# A two-helix minibinder against a PadR family protein

A tyrosine stands out on one helix of this target, offering both an aromatic ring to lean against and a hydroxyl to hydrogen-bond with, amid a long stretch of mostly nonpolar surface. The target is a transcription regulator PadR N-terminal domain-containing protein from Thermofilaceae, and the binder was a 90-residue minibinder. Every structure and binding effect described here was predicted by computer, not measured.

Target sequence: MHMYLTRFARNPLRVLVLTLLRNRPMSGIEIINQVELITGGLWRPSPGSVYPLLRELENEGLIEHTIVNGQKLYSLTDKGLVEVEECGLGIKPATIEDVIRVIEGYVDFLKDYVAQNKLNKEAKEKLMRIMKELENVASNS

Starting binder: PSKKKLSKEEIEELQKEMFDLFFQQLELHIEILEVEVEIEKAKSEGGDDEEIEELEEELEELMEELISIERELVRVMRILIDAVEAAQQQ

Predicted starting complex, target first:
Amino acid sequence: MHMYLTRFARNPLRVLVLTLLRNRPMSGIEIINQVELITGGLWRPSPGSVYPLLRELENEGLIEHTIVNGQKLYSLTDKGLVEVEECGLGIKPATIEDVIRVIEGYVDFLKDYVAQNKLNKEAKEKLMRIMKELENVASNS
Amino acid sequence: PSKKKLSKEEIEELQKEMFDLFFQQLELHIEILEVEVEIEKAKSEGGDDEEIEELEEELEELMEELISIERELVRVMRILIDAVEAAQQQ
């Protein structure tokens, strides 16, 4: 089964981190604080969500770090900059595992969001519709 | 692109738009997955070429929409990042 994703297709935290680092280098704590500020306080990602993501991005060669005053300061590599700038430029082959990983990232985002906020009626109805669609996918495959 | 001072209300509206785009992106990923499963099922069950072609056309339209949503999401994020950073600089 051949599946496709956009070149930038990612979960919300991954997109935010790469977009933040495009502006300037940041520490992990600074990234957490900036995500909270950008979202108006609605979403403060946990260190347990942020630091594994930073490790993953570094393993992929998209970011790198230096040590400044005993603290890791993360920045985009040339490859990372290209990744962010290629948003909207096309699609690439993907595995079903890649697509599931994207969906898992959205679930992590929703878990963090609900831990700090209540879903309004409209958002809850959208989420229930999404859950039904996922059930259909799992049942019909 | 010019750096604009945004009002508190304009920032809040962009934050709402960013979350709406997050949900739209999730919905599109699930719709795309559903169509891809339907294509594979049709191919394995000997579906006719016209049925498969219609599903592939639907997939292409969904992918174009996803590309557009991702482009808009990054654009909105960059505006918000610049606005927050400008406010921190005083």
């Amino acid at each position: 089964m051949h599946m496709y994703l956009t070149r930038f297709a990612r979960n919300p935290l991954r997109v935010l981190v790469l977009t933040l680092l495009r502006n300037r280098p940041m520490s992990g704590i600074e990234i957490i604080n900036q995500v909270e500020l950008i979202t108006g306080g609605l979403w403060r990602p946990s260190p347990g969500s942020v630091y594994p993501l930073l490790r993953e991005l570094e393993n992929e060669g998209l970011i790198e770090h230096t040590i400044v005053n005993g603290q890791k300061l993360y920045s985009l590599t040339d490859k990372g900059l290209v990744e962010v700038e290629e948003c909207g430029l096309g699609i690439k082959p993907a595995t079903i595992e890649d697509v599931i990983r994207v969906i898992e990232g959205y679930v992590d985002f929703l878990k963090d969001y609900v831990a700090q906020n209540k879903l309004n009626k409209e958002a809850k109805e959208k989420l229930m519709r999404i859950m039904k669609e996922l059930e259909n996918v799992a049942s019909n495959s | 692109p010019s750096k604009k001072k945004l009002s508190k209300e304009e920032i809040e509206e962009l934050q709402k738009e960013m979350f709406d785009l997050f949900f739209q992106q999730l919905e599109l990923h699930i719709e795309i997955l559903e169509v891809e499963v339907e294509i594979e099922k049709a191919k394995s069950e000997g579906g006719d070429d016209e049925e498969i072609e219609e599903l592939e056309e639907e997939l292409e339209e969904l992918m174009e929409e996803l590309i557009s949503i991702e482009r808009e999401l990054v654009r909105v994020m960059r505006i918000l990042i610049d606005a927050v950073e400008a406010a921190q600089q005083q």

The binder's first helix ran past that tyrosine, target Tyr106, while its second lay over target Val15, Leu16 and Thr19. Each candidate carried one or more changes to the parent, the best design up to that point, and was compared with it. Changes always refer to the binder.

## The first helix and the target's Ile130 and Ile38

I30V made the binder less sticky toward the target in the prediction. Binder Ile30 had touched target Ile103, Ile130, Glu133 and Leu134, whereas valine, one carbon smaller, reached only Ile103 and Leu134. The thinner packing may explain the loss in this parent, which was kept.

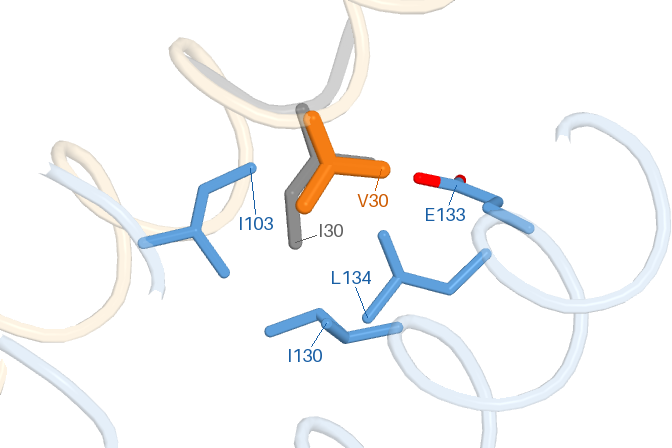
I30V beside target Ile103, Ile130, Glu133 and Leu134, with the old side chain gray, the new one orange and target residues blue. Only one of the repeated predictions is pictured each time, with dashes for its possible hydrogen bonds; a bond that most other predictions lack is treated as absent in the text.

The predicted affinity of the Q15F, E27S and I67V candidate came out far behind. In the parent, binder Gln15 hydrogen-bonded to the backbone of target Ile38, Glu27 only grazed the target, and Ile67 rested against target Thr6, Gly88 and Gly90. Phenylalanine cannot make that side-chain bond, but the candidate could not be placed reliably on the target, so the cause remained open.

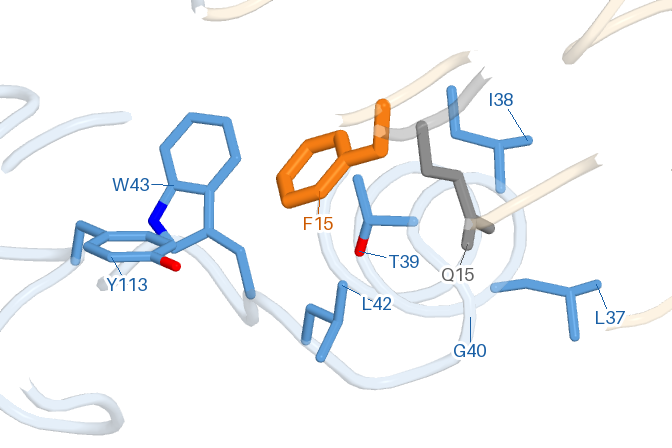
Q15F near target Leu37, Ile38, Thr39 and Trp43.

## The second helix and the target's N-terminal stretch

Together, M18R, E70Q and E85N decreased the computed affinity. Binder Arg18 lost methionine's contact with target Ile38. Gln70 touched target Phe8 but gave up glutamate's hydrogen bonds to target Thr6 and Ala9, and the short, neutral Asn85 lost the salt bridge to target Arg24. Any of these could have contributed.

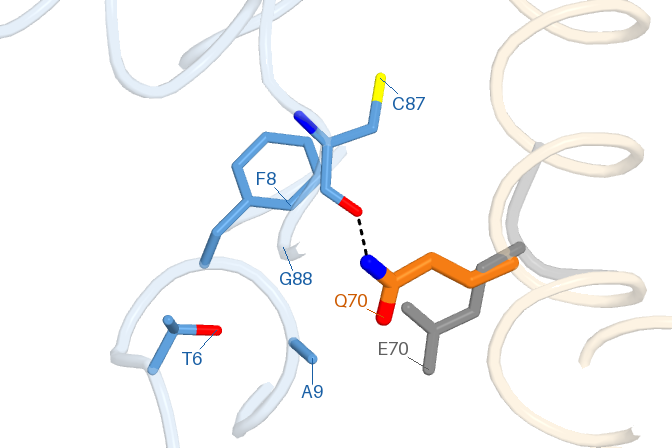
E70Q near target Thr6, Phe8 and Ala9.

V74F left the binder less sticky in the model. The ring met the same target residues as valine had, Phe8 and Cys87, while binder Arg78 lost its salt bridge to target Glu85. The added bulk may have disturbed this parent's fit, and the starting design remained the parent.

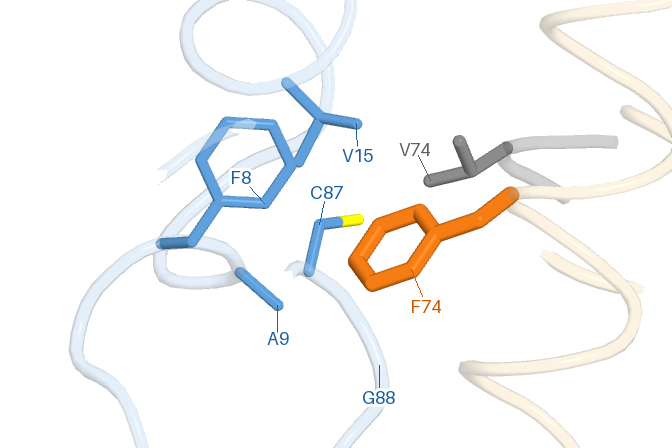
V74F beside target Phe8 and Cys87.

## Around the target's Ile96 and Val99

With Q25E, E36M and V74F, predicted affinity came out ahead. Binder Glu25 preserved glutamine's hydrogen bond to target Tyr106, and Phe74 now lay against target Cys87 and Gly88. Binder Glu36 had engaged target Met3 and the Tyr4 backbone; methionine instead settled against target Thr95, Ile96 and Val99, a largely nonpolar patch suited to its flexible, greasy chain.

No change could be credited individually, but V74F, unfavorable alone, was evidently acceptable in this company. This candidate became the parent.

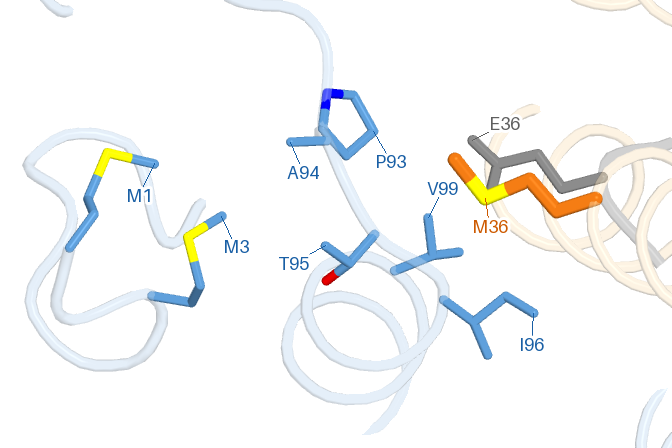
E36M with target Met3, Thr95, Ile96 and Val99.

Q15V, M36V and R71S sharply decreased the predicted affinity. Binder Val15 lost the hydrogen bond to target Ile38, Val36 reached only Ile96 of methionine's patch, and Ser71 lost arginine's bond to the backbone of target Leu89. All three side chains were shorter, and their combined loss of reach probably mattered.

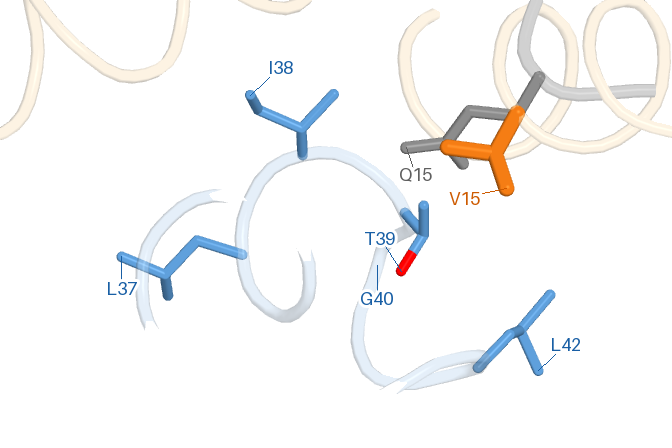
Q15V near target Ile38 and Thr39.

H29Y made the binder no more or less sticky in the prediction. Tyrosine kept histidine's contacts with target Val99, Val102 and Ile103 and added Pro93. Losses elsewhere, including binder Glu64's salt bridge to target Lys92, may have offset the addition. The parent stayed.

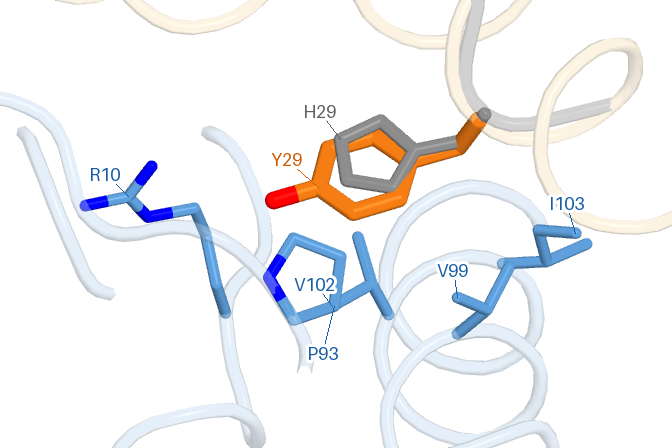
H29Y among target Pro93, Val99, Val102 and Ile103.

## Along the target's C-terminal helix

The modelled affinity of E34R came out about even. Arginine touched target Val137 just as glutamate had, suggesting that this contact cared little about charge.

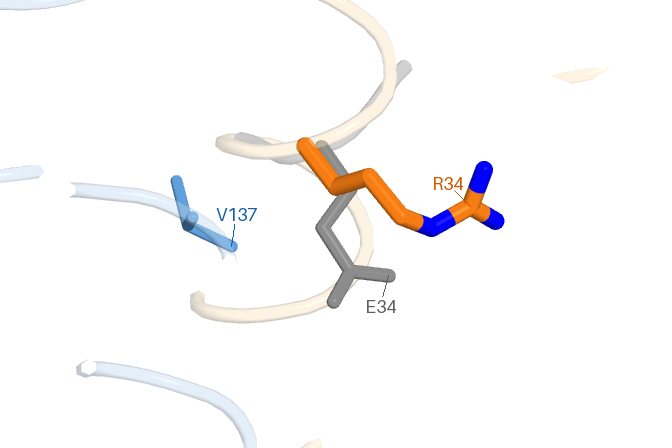
E34R beside target Val137.

E27K did not appreciably alter the computed affinity. Binder Glu27 had leaned on target Ile130, while lysine found no lasting partner, so that contact seemed dispensable. Neither charge reversal was carried forward.

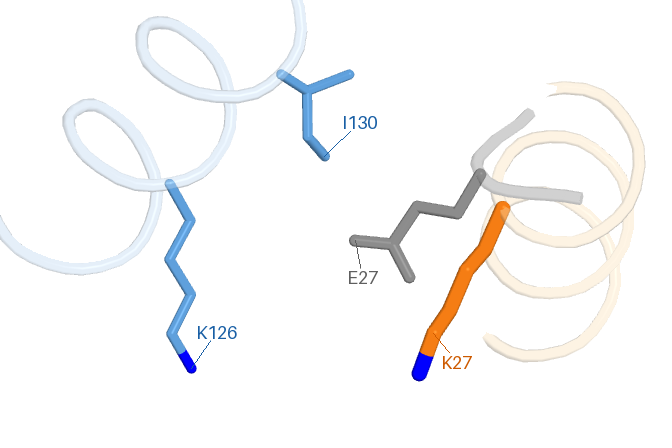
E27K near target Lys126 and Ile130.

## The hollow beside the target's Tyr106

F22W rendered the binder stickier in the prediction. Binder Phe22 had sat among target Pro12, Tyr106 and Phe109. Tryptophan kept these neighbors and also reached target Leu16 and Trp43, while binder Asp20 gained a salt bridge to target Lys126. The larger ring system probably filled this nonpolar, aromatic hollow more completely. This candidate became the parent.

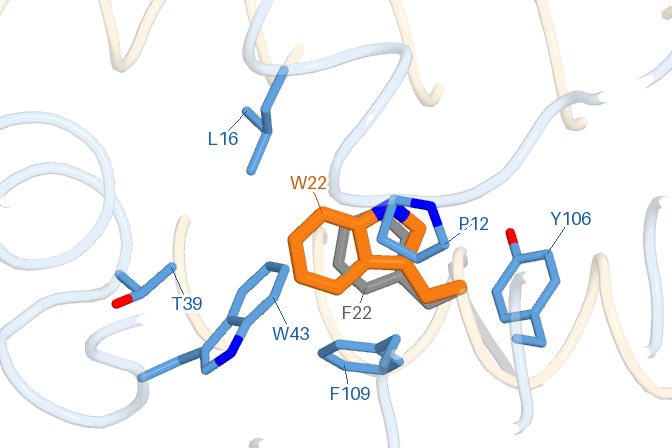
F22W among target Pro12, Leu16, Trp43, Tyr106 and Phe109.

## The target's Arg10 and its surroundings

The predicted affinity of E70S came out about level. In this parent, binder Glu70 formed a salt bridge with target Arg10, hydrogen-bonded to the backbone of target Ile91 and touched target Gly90. Serine lost both polar links and merely brushed Gly90.

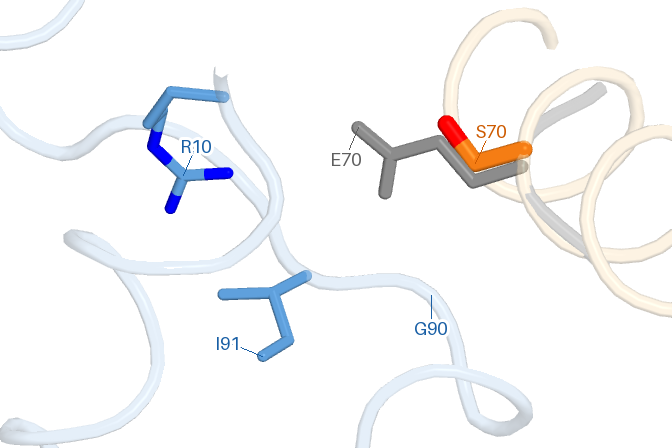
E70S near target Arg10, Gly90 and Ile91.

E70T left the computed affinity essentially unaltered. Threonine held the contact with target Gly90 but restored neither polar link.

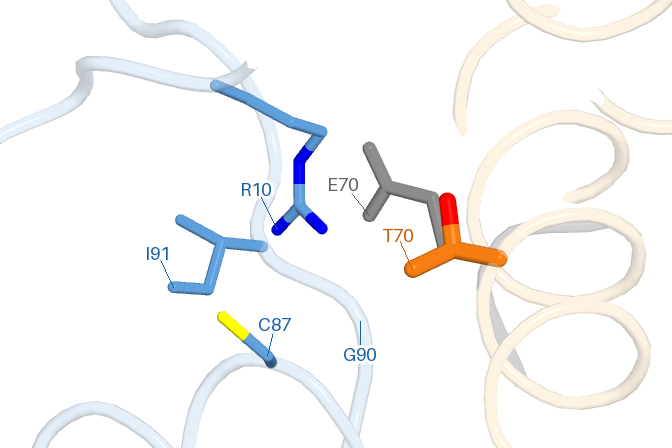
E70T near target Arg10, Cys87, Gly90 and Ile91.

H29Y with E34K made the binder about as sticky as the parent in the model. Binder Tyr29 added target Arg10 and Pro93 to histidine's contacts, and Lys34 traded target Val137 for a salt bridge with target Glu133. Binder Asp20 meanwhile lost its bridge to target Lys126, so gains and losses may have cancelled.

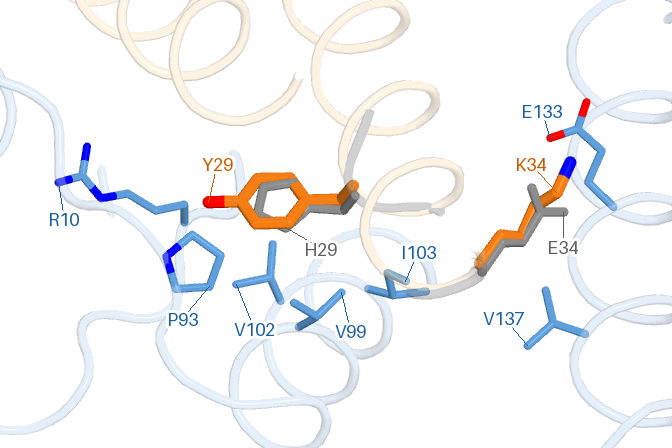
H29Y and E34K with target Arg10, Pro93, Val102, Glu133 and Val137.

E70A came out roughly even in predicted affinity, although alanine lost glutamate's polar links and scarcely reached the target. Like the serine and threonine results, this suggested that those links contributed little overall, perhaps because charged groups pay to shed water before pairing. The parent was unchanged through all these candidates.

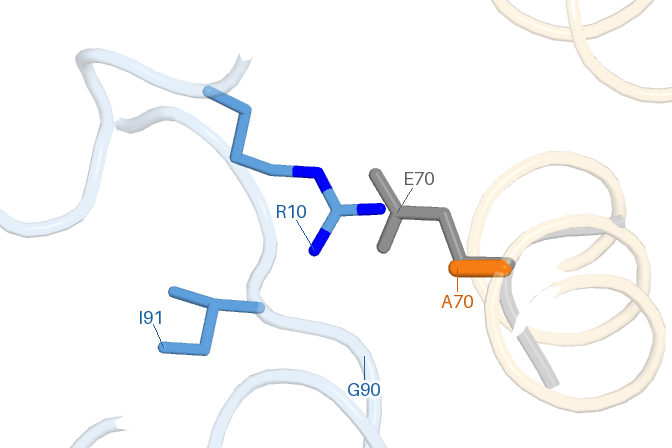
E70A near target Arg10, Gly90 and Ile91.

## The target's aromatic cluster and its flanks

W22R with H29Y decreased the predicted affinity. Binder Arg22 kept target Pro12 and made a backbone hydrogen bond to target Tyr106, but lost tryptophan's packing with Leu16, Trp43, Tyr106 and Phe109. Binder Tyr29 gained target Pro93 and lost Ile103. Since H29Y had been neutral in earlier candidates, the likelier cause was a charged chain replacing a broad ring in the nonpolar hollow.

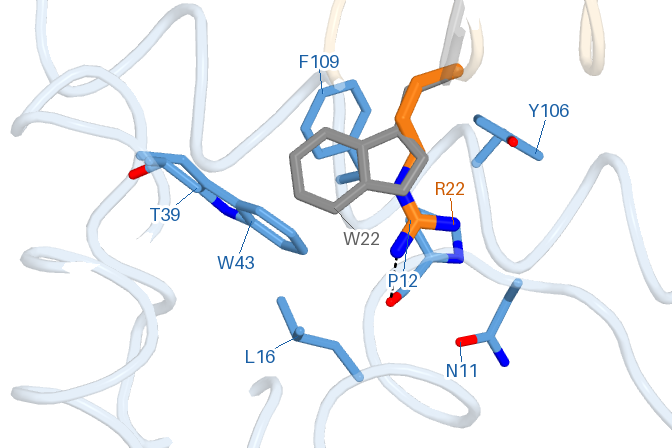
W22R among target Pro12, Leu16, Trp43, Tyr106 and Phe109.

E27Q with V37I left the modelled stickiness about the same. Binder Gln27 gave up glutamate's salt bridge to target Arg129 and its contact with Ile130, while Ile37, like valine before it, only skimmed the target. Both positions appeared peripheral.

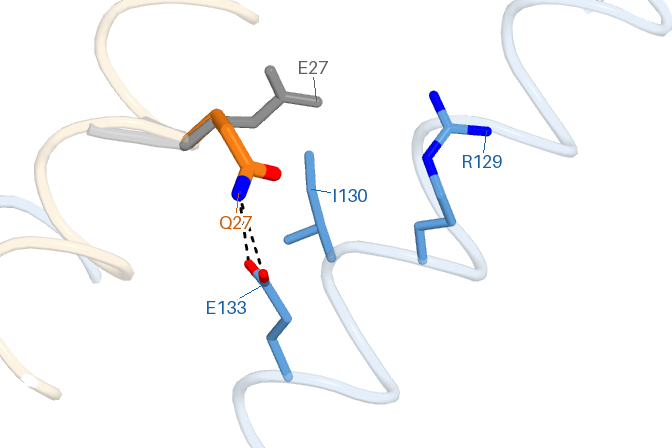
E27Q near target Arg129, Ile130 and Glu133.

The computed affinity of F23L with F74Y came out about even. Binder Leu23 retained target Lys126 but lost Leu110 and Ile130. Binder Tyr74 kept target Gly88 and exchanged Val84 and Cys87 for Thr19. The contacts did not explain why the reduced packing cost so little, and the parent stayed.

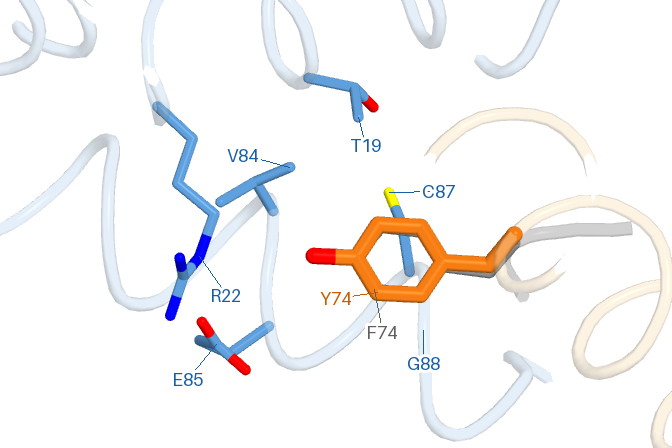
F74Y near target Thr19, Val84, Cys87 and Gly88.

F23W with I30V increased the predicted affinity. Binder Trp23 kept phenylalanine's contacts with target Leu110, Lys126 and Ile130 and extended to Ala123 and Leu127. Binder Val30 retained target Glu133 and Leu134 but lost Ile103 and Ile130. I30V alone had hurt the starting design, so the broader ring on this nonpolar surface was the more plausible source of the gain, although it was never tested separately. Both changes were carried forward.

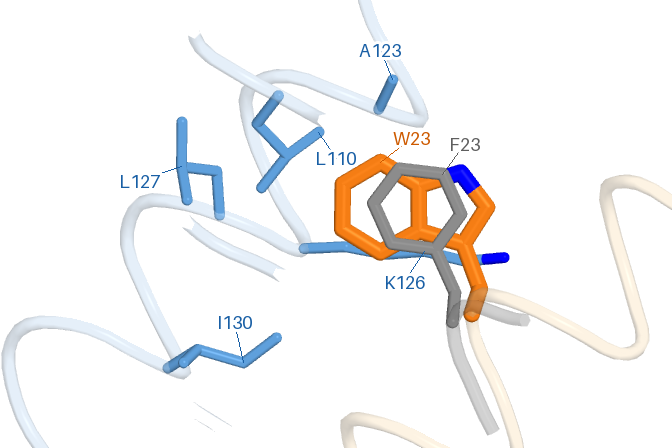
F23W among target Leu110, Ala123, Lys126, Leu127 and Ile130.

## The whole interface

That candidate was the best overall. It carried F22W, F23W, Q25E, I30V, E36M and V74F, had a confidently modelled interface, and was predicted to bind far better than the starting design.

Final binder: PSKKKLSKEEIEELQKEMFDLWWQELELHVEILEVMVEIEKAKSEGGDDEEIEELEEELEELMEELISIERELFRVMRILIDAVEAAQQQ

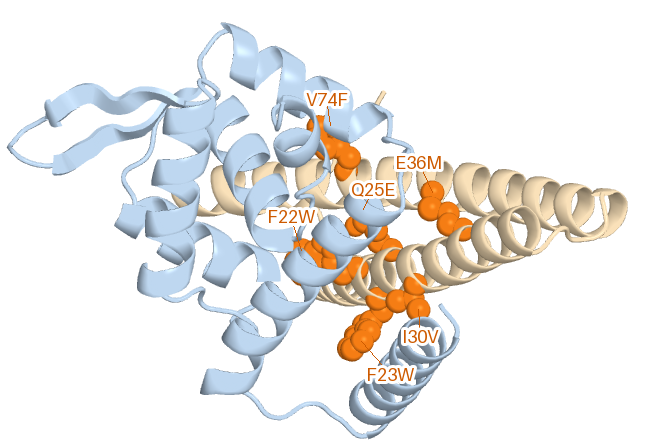
The final complex, with the target pale blue, the binder pale orange and side chains that differ from the start as orange spheres.

The predictions favored large nonpolar side chains on the binder's first helix. The clearest case was tryptophan at position 22, between the target's Trp43, Tyr106 and Phe109. Tryptophan at 23, toward target Leu110 and Leu127, and methionine at 36, toward target Ile96 and Val99, each helped as part of a combination. Binder Phe19, Leu26 and Leu33 extended this nonpolar face, and Met77 and Ile81 supplied one on the second helix, though none of these was varied.

Among polar contacts, the favored designs retained binder Gln15 and Arg71, which bonded to the target's backbone, and Glu85, which paired with target Arg24. These were only ever replaced in groups, so their individual worth remained uncertain. Binder positions 27, 29 and 34 tolerated substitution, as did 70 in the later parent, while the effects of Val30 and Phe74 appeared to depend on the changes around them. The predictions argued against putting a charge into the aromatic hollow, against shortening positions 15, 36 and 71 together, and against assuming that an extra salt bridge would strengthen binding.